# Mutants of a nanobody designed against a phage tail assembly protein

The target was a phage tail assembly protein from Xanthomonadaceae.

Target sequence: MTELTTIVAAERAIDIKHPATEAAVGLRITLLPDSHPKVRAASRKALNERLMGKGKLTAEKMEQGRMDMLVASVGAWEWKGDLTFHGAKPPLTDDALQKVLKELPWIGEQIDAELGNRAEFFRSADGEDL

Starting nanobody, numbered sequentially rather than by an antibody scheme: ELQLVESGGGLVQAGGSLTVSCAASGFTPRFYLDGWSRQAPGKERELVAGINSFGDIAYADTVKGRFTISRDNAKNTLYLQMNSLKPEDTAMYYCAREFSVFLPGGGPRIYWGQGTQVTVSG

The predicted pose of the binder on its target:
Amino acid sequence: MTELTTIVAAERAIDIKHPATEAAVGLRITLLPDSHPKVRAASRKALNERLMGKGKLTAEKMEQGRMDMLVASVGAWEWKGDLTFHGAKPPLTDDALQKVLKELPWIGEQIDAELGNRAEFFRSADGEDL
Amino acid sequence: ELQLVESGGGLVQAGGSLTVSCAASGFTPRFYLDGWSRQAPGKERELVAGINSFGDIAYADTVKGRFTISRDNAKNTLYLQMNSLKPEDTAMYYCAREFSVFLPGGGPRIYWGQGTQVTVSG
Repeated sequence: MTELTTIVAAERAIDIKHPATEAAVGLRITLLPDSHPKVRAASRKALNERLMGKGKLTAEKMEQGRMDMLVASVGAWEWKGDLTFHGAKPPLTDDALQKVLKELPWIGEQIDAELGNRAEFFRSADGEDL
Repeated sequence: ELQLVESGGGLVQAGGSLTVSCAASGFTPRFYLDGWSRQAPGKERELVAGINSFGDIAYADTVKGRFTISRDNAKNTLYLQMNSLKPEDTAMYYCAREFSVFLPGGGPRIYWGQGTQVTVSG
């Protein structure tokens, strides 16, 4: 018997892949669903900030808004094997994640693509997704 | 590729009401901001109402209480209901969809419609 209230979006992990070979590089990232309070708060803040300005849209504002939403959608990361970033395995902070995404935009492209796979955020006891 | 087409503009008397629409077709990413902006002759384009992909809504102070933004996701159509119109609301009204995610290949980050004219006569 399926209870409707158990059909909810949940966090999911992805493995970042080498862009040419598609092999996992050792960076595992936990993605937050749209309903997560952190994601919702970031989206509302971004909207309110846009209406408080003069209404002029700049490329810099657009880039920062996209970065803020991407950063808000990541709940954890794990540096597996010998993979490092500038010789370290930094803990997840907004600044650390922004630095990775700015230096290696292809990682952000993979995160964005997986955030768009909305069905993957749902769990089903019988394997059927709704 | 995303296309935006506005309609519903026209001439209306002060105190009147008018609804403009924006039909969107094409790609719809996870995070975006839909908005209505307006530009009167000799003035800067100003964002007057916004609705994000989560349905959160915000308004500029100059239209708050008089304008209502809404979206019909099934029809992929954005609306702006304008009540208690004033001569100073006379402007070209543009809908826009701004993407707040990284786009591979560097496509446009904001898409604008061609605009629809709203003229409020006293």

All structures and binding changes described here were computational predictions, not experimental observations.

## 1. Phenylalanine 102 to glycine

Phe102, in the binder's CDR3, rested against target Leu70. With glycine in its place, predicted binding improved greatly, and this mutant became the working design. The Gly102 backbone hydrogen-bonded to target Asp112, while binder framework residues Glu44 and Leu47 engaged target Lys56 and Gly55, respectively. Removing the ring probably let the nanobody settle into a closer fit.

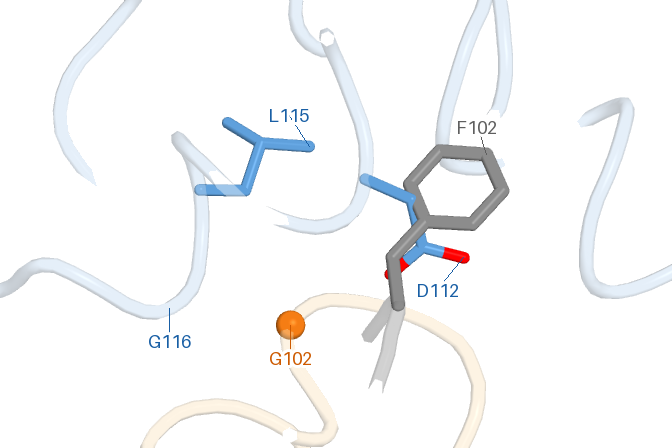
Phenylalanine 102 (gray, old binder overlaid on the new pose) to glycine (orange), with target Asp112, Leu115 and Gly116 in blue. Throughout, dashed lines are the polar contacts of just the one model drawn; the text counts only contacts that most of the models share.

## 2. Leucine 103 to alanine

Leu103 of CDR3 only grazed target Asp112. The computed verdict on the alanine mutant was an equivalent binder, and leucine was kept. Alanine was equally peripheral, suggesting that this side chain contributed little.

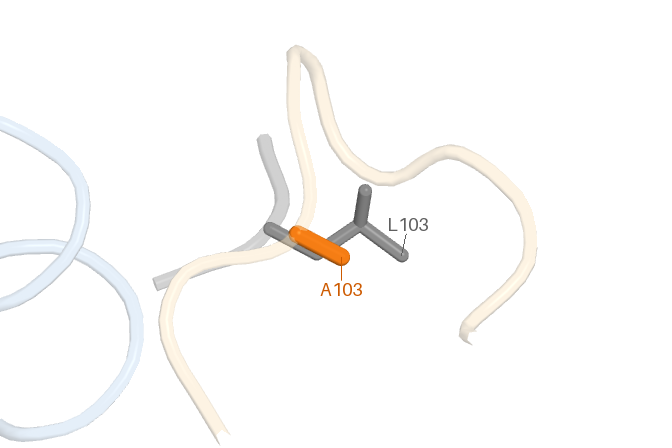
Leucine 103 to alanine, with no target residue near enough to draw.

## 3. Valine 101 to phenylalanine

Val101 of CDR3 nestled among target Arg66, Met69, Leu70, Asp112 and Leu115. Against the working design, the predicted outcome for phenylalanine was a loss. The ring kept the hydrophobic partners but lost Arg66 and Asp112, and was probably too large for the space between these helices.

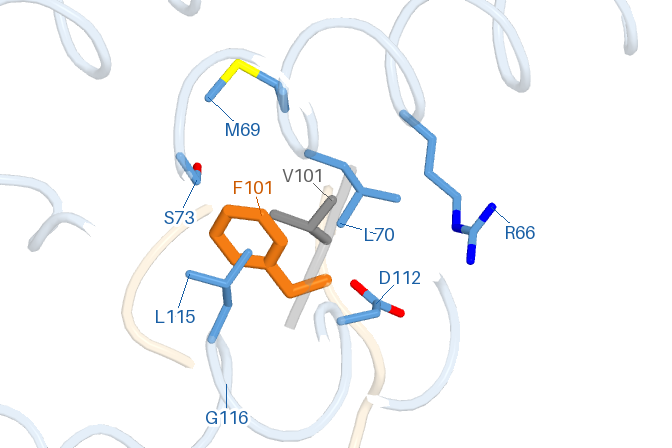
Valine 101 to phenylalanine, among target Arg66, Met69, Leu70, Asp112 and Leu115.

## 4. Asparagine 52 to glutamine

Asn52 of CDR2 hydrogen-bonded to target Ser43. Once glutamine was introduced, the nanobody became a weaker binder in the prediction. Gln52 bonded to the Ser43 backbone and pressed against target Leu47, while binder Phe31 lost target Asp34 and Val39. The extra methylene may have disturbed the seating of CDR1.

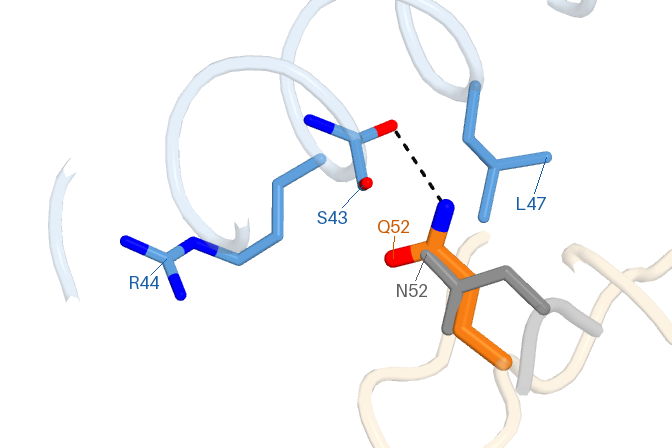
Asparagine 52 to glutamine, beside target Ser43, Arg44 and Leu47.

## 5. Glycine 102 to lysine

Binder Gly102 held target Asp112 through backbone hydrogen bonds. With lysine there, predicted binding weakened sharply. Lys102 found no stable partner despite the nearby acid, and binder Val101 lost target Arg66. The long side chain probably kept the loop from lying against the helix.

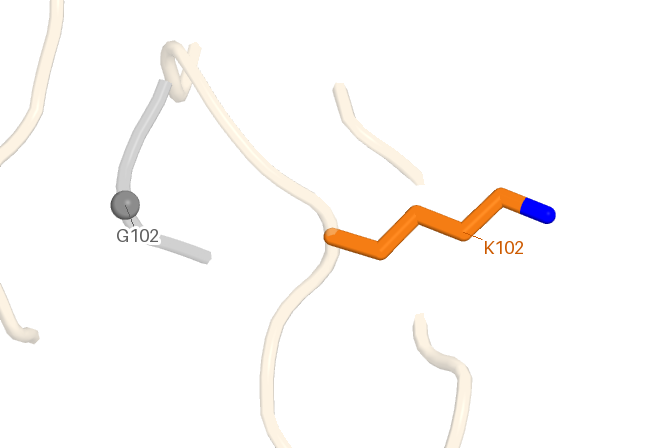
Glycine 102 to lysine, with the old binder overlaid on the new pose and no target residue near enough to draw.

## 6. Serine 100 to tyrosine

Ser100 of CDR3 lay against target Met69. The tyrosine mutant was predicted to be an equivalent binder and was not retained. Its ring additionally reached target Ala46 and Gly65, but binder Val101 lost target Arg66, so the added packing may have been offset.

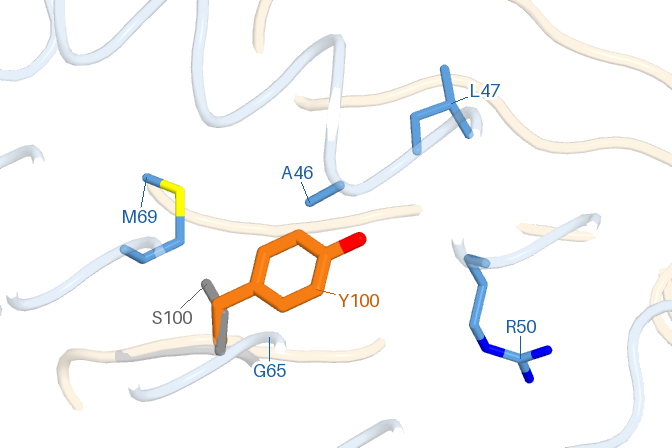
Serine 100 to tyrosine, near target Ala46, Gly65 and Met69.

## 7. Asparagine 52 to lysine

Binder Asn52 supplied a hydrogen bond to target Ser43. Relative to the working design, the computed result for lysine was a large loss. Lys52 still bonded to Ser43 and touched target Leu47, but binder Arg30 lost its links to target Asp34 and Leu115. As with glutamine, excess length was a plausible cause, perhaps aggravated by a positive charge near target Arg44.

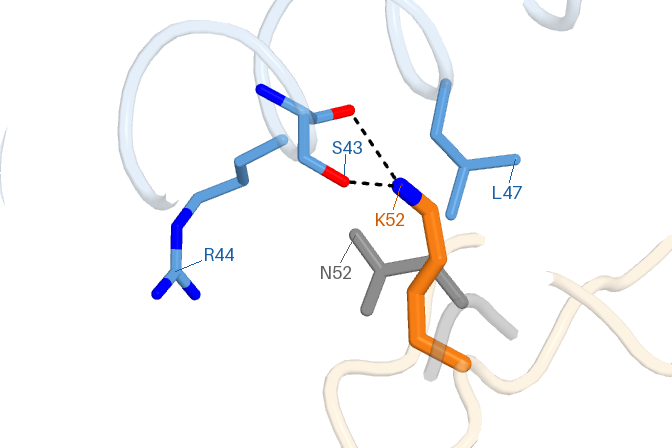
Asparagine 52 to lysine, beside target Ser43, Arg44 and Leu47.

## 8. Glycine 50 to glutamate

Gly50 of CDR2 scarcely reached target Leu47. Once glutamate was introduced, modelled binding became neither tighter nor weaker, and glycine stayed. Glu50 leaned on that leucine and formed a salt bridge with target Arg50, while binder Ala58 lost target Leu51. Lost packing and the cost of desolvating a charge may have cancelled the benefit.

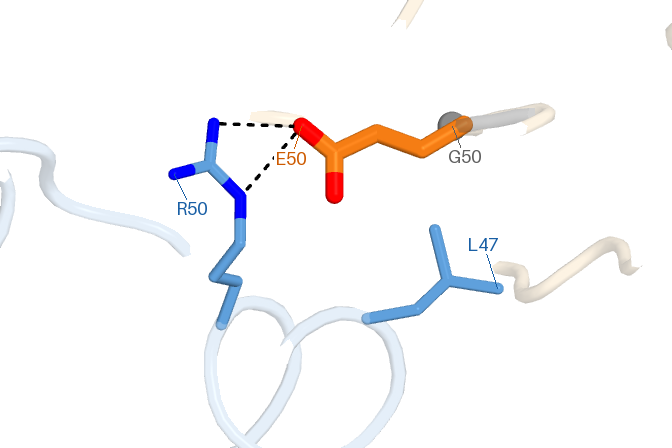
Glycine 50 to glutamate, with target Leu47 and Arg50.

## 9. Glycine 102 to glutamine

The backbone of binder Gly102 was bonded to target Asp112. With glutamine substituted, predicted binding weakened. Gln102 touched Asp112 without those hydrogen bonds, and binder Phe31 lost target Val39 and Met69. A long side chain again appeared to disturb the fit.

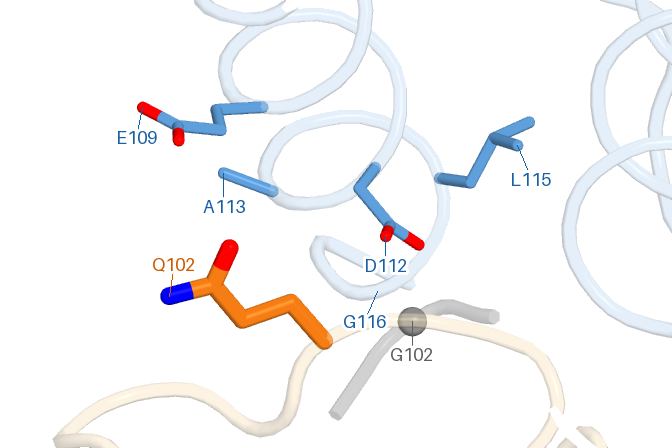
Glycine 102 to glutamine, near target Glu109, Asp112 and Leu115.

## 10. Arginine 109 to asparagine

Arg109 of CDR3 contacted target Met62 and paired with Asp112, but lay near the target's positive Arg66. The predicted verdict on asparagine was an equivalent binder, leaving the working design unchanged. Asn109 merely brushed Met62, while binder Pro108 gained contact with Met62 and Arg66. Relief of repulsion may have balanced the lost salt bridge.

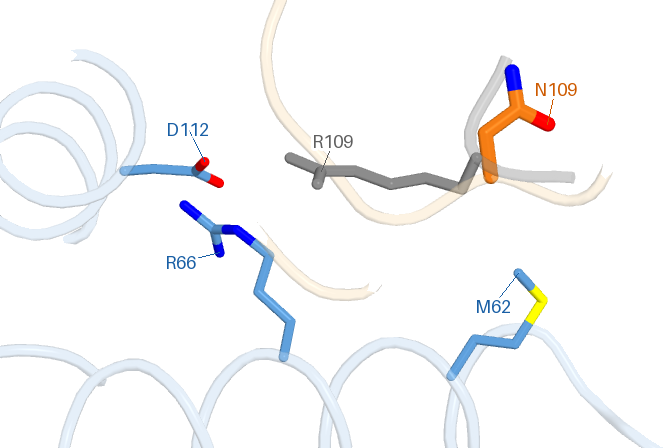
Arginine 109 to asparagine, with target Met62, Arg66 and Asp112.

## 11. Leucine 33 to isoleucine

Leu33 of CDR1 sat against target Leu47. Compared with the working design, isoleucine gave a predicted gain and was carried forward alongside Gly102. Ile33 touched the same leucine, which binder Asn52 now also reached. The branched shape may have suited the helix surface better, although the contacts explained little.

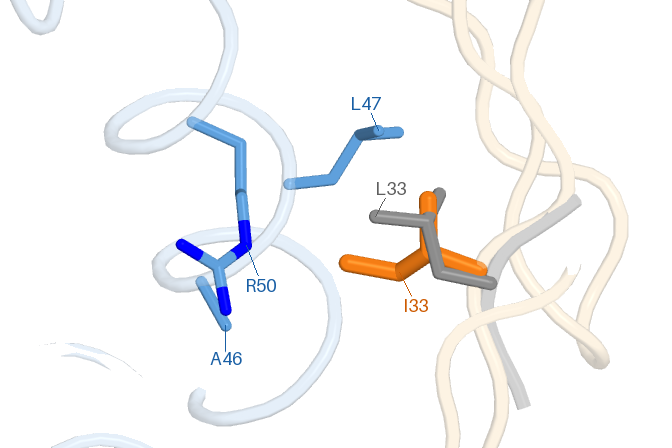
Leucine 33 to isoleucine, facing target Ala46, Leu47 and Arg50.

## 12. Glycine 102 to glutamine, with Ile33 present

In the updated working design, the Gly102 backbone still bonded to target Asp112. Once glutamine was introduced, the nanobody was predicted to become a far weaker binder. Gln102 contacted Asp112 and kept a backbone bond to it, but binder Val101 lost target Met69 and binder Arg30 lost target Phe121. That bond alone therefore seemed insufficient to preserve the fit.

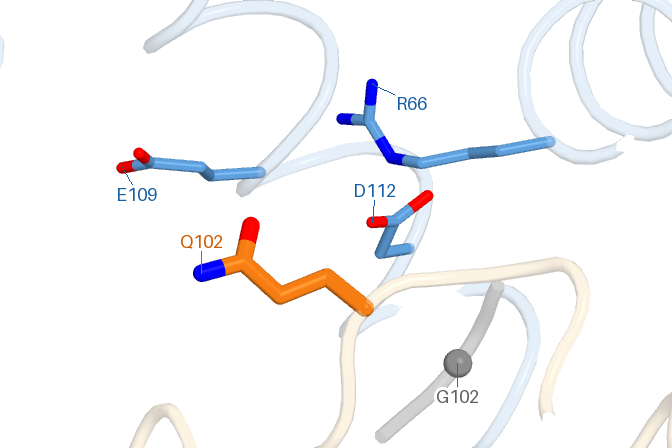
Glycine 102 to glutamine, with the old binder overlaid on the new pose, near target Arg66, Glu109 and Asp112.

## 13. Arginine 30 to glutamine

Arg30 of CDR1 bonded to the backbone of target Leu32 and touched target Asp34, Leu115 and Phe121. With glutamine, predicted binding held steady, and arginine was retained. Gln30 hydrogen-bonded to Asp34 and met target Arg118, apparently exchanging one adequate set of contacts for another.

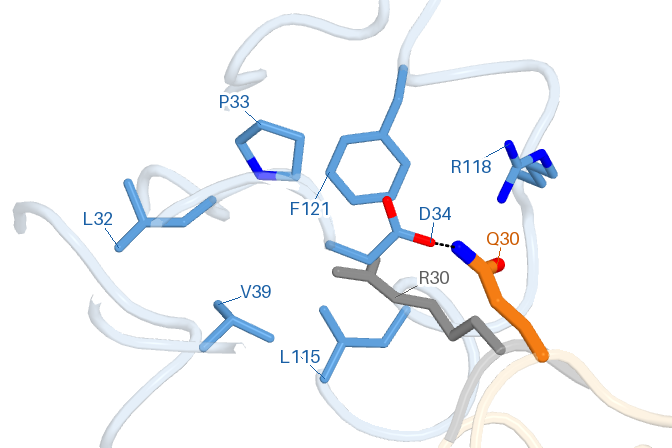
Arginine 30 to glutamine, among target Leu32, Asp34, Leu115, Arg118 and Phe121.

## 14. Serine 100 to leucine

Binder Ser100 now made only glancing contact with target Gly65, Arg66, Met69 and Asp112. The computed verdict on leucine was an improved binder, and the mutation joined the working design. Leu100 fitted against target Ser43, Ala46 and Met69, and binder Ile33 also reached Ala46. Leucine probably filled a largely nonpolar gap between helices more comfortably than the bulkier tyrosine had in an earlier background.

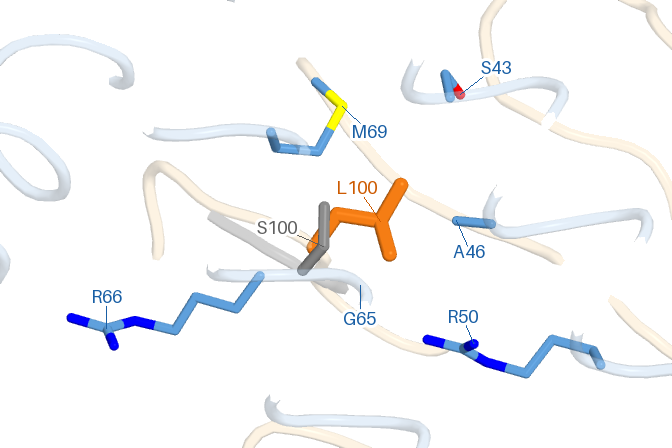
Serine 100 to leucine, among target Ser43, Ala46, Gly65, Arg66 and Met69.

## 15. Glycine 102 to asparagine

With Leu100 in place, binder Gly102 remained bonded through its backbone to target Asp112. Against this working design, the predicted outcome for asparagine was a draw, and glycine stayed. Asn102 hydrogen-bonded to Asp112 through both backbone and side chain. Its short amide may have compensated for contacts lost elsewhere.

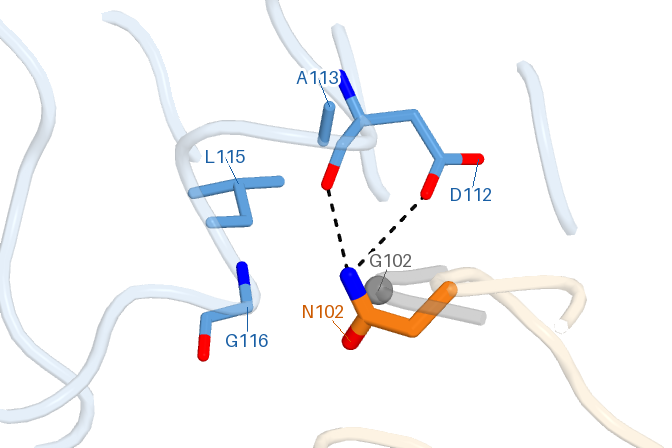
Glycine 102 to asparagine, beside target Asp112, Ala113, Leu115 and Gly116.

## 16. Leucine 103 to threonine

Binder Leu103 still only skirted target Asp112. Once threonine was introduced, expected binding was neither tighter nor weaker, and the mutation was set aside. Thr103 stayed marginal, as alanine had, consistent with a position outside the interface core.

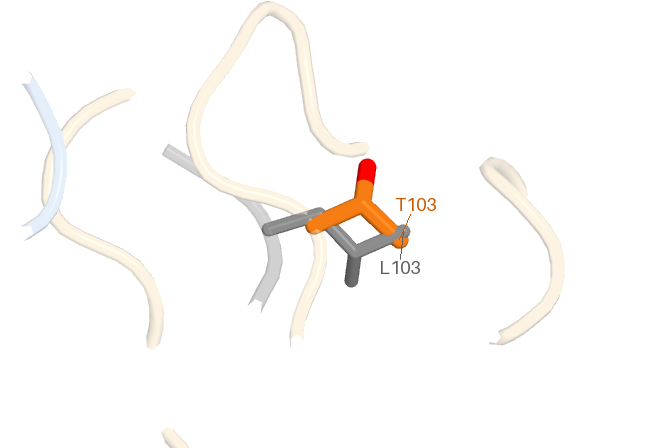
Leucine 103 to threonine, with no target residue within drawing range.

## 17. Glycine 102 to leucine

Binder Gly102 engaged target Asp112 by backbone alone. With leucine there, predicted binding held steady, and glycine was kept. Leu102 retained a backbone bond to Asp112 and lay against it and target Arg66, while binder Val101 lost target Arg66 and Met69. These changes may have balanced. Leucine and asparagine were tested only alongside Leu100, so their tolerance could have reflected either that background or their shorter reach than glutamine and lysine.

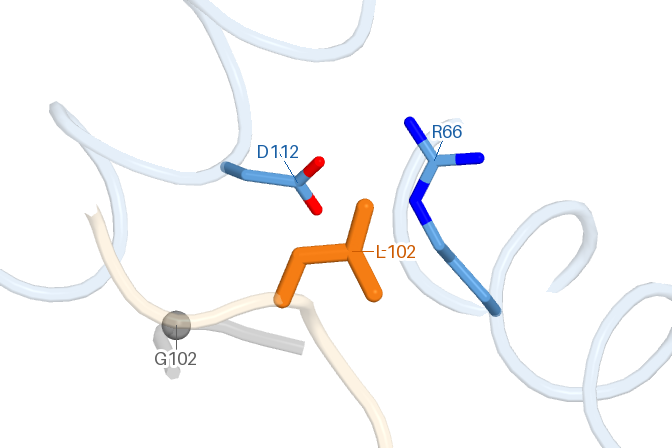
Glycine 102 to leucine, with the old binder overlaid on the new pose, near target Arg66 and Asp112.

## The final design and what the predictions favored

The best design combined phenylalanine 102 to glycine, leucine 33 to isoleucine and serine 100 to leucine. It was predicted to bind far better than the starting nanobody, through a confidently modelled interface.

Final sequence: ELQLVESGGGLVQAGGSLTVSCAASGFTPRFYIDGWSRQAPGKERELVAGINSFGDIAYADTVKGRFTISRDNAKNTLYLQMNSLKPEDTAMYYCAREFLVGLPGGGPRIYWGQGTQVTVSG

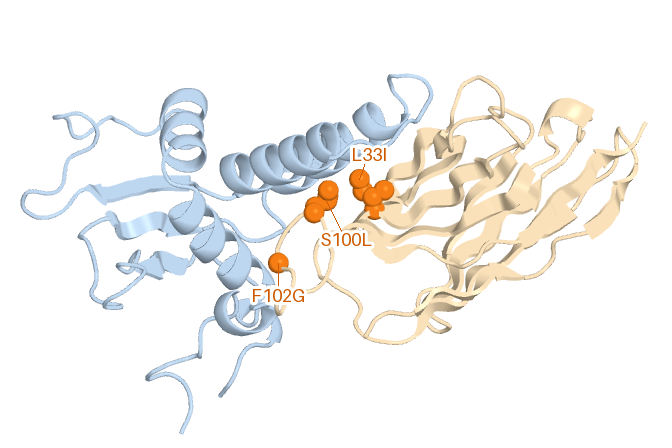
The final complex, with the target pale blue, the binder pale orange and the mutated side chains as orange spheres.

Several binder residues supported the modelled interface but were never varied. Phe31 and Phe54 covered target Val39, while Asp56, Glu98 and Glu44 paired with target Arg40, Arg50 and Lys56, respectively. Substitutions at binder positions 30, 50, 103 and 109 made little predicted difference, even when a salt bridge was added or removed.

The predictions favored modest aliphatic side chains against the target's helices: isoleucine at binder position 33 on target Ala46 and Leu47, leucine at 100 between target Ala46 and Met69, and valine at 101 beside target Leu70 and Leu115. They also favored a short polar asparagine at 52 for target Ser43, and glycine at 102 with its backbone against target Asp112, although asparagine and leucine matched glycine in the final background. The choices to avoid were phenylalanine at 101, glutamine or lysine at 52, and phenylalanine, glutamine or lysine at 102.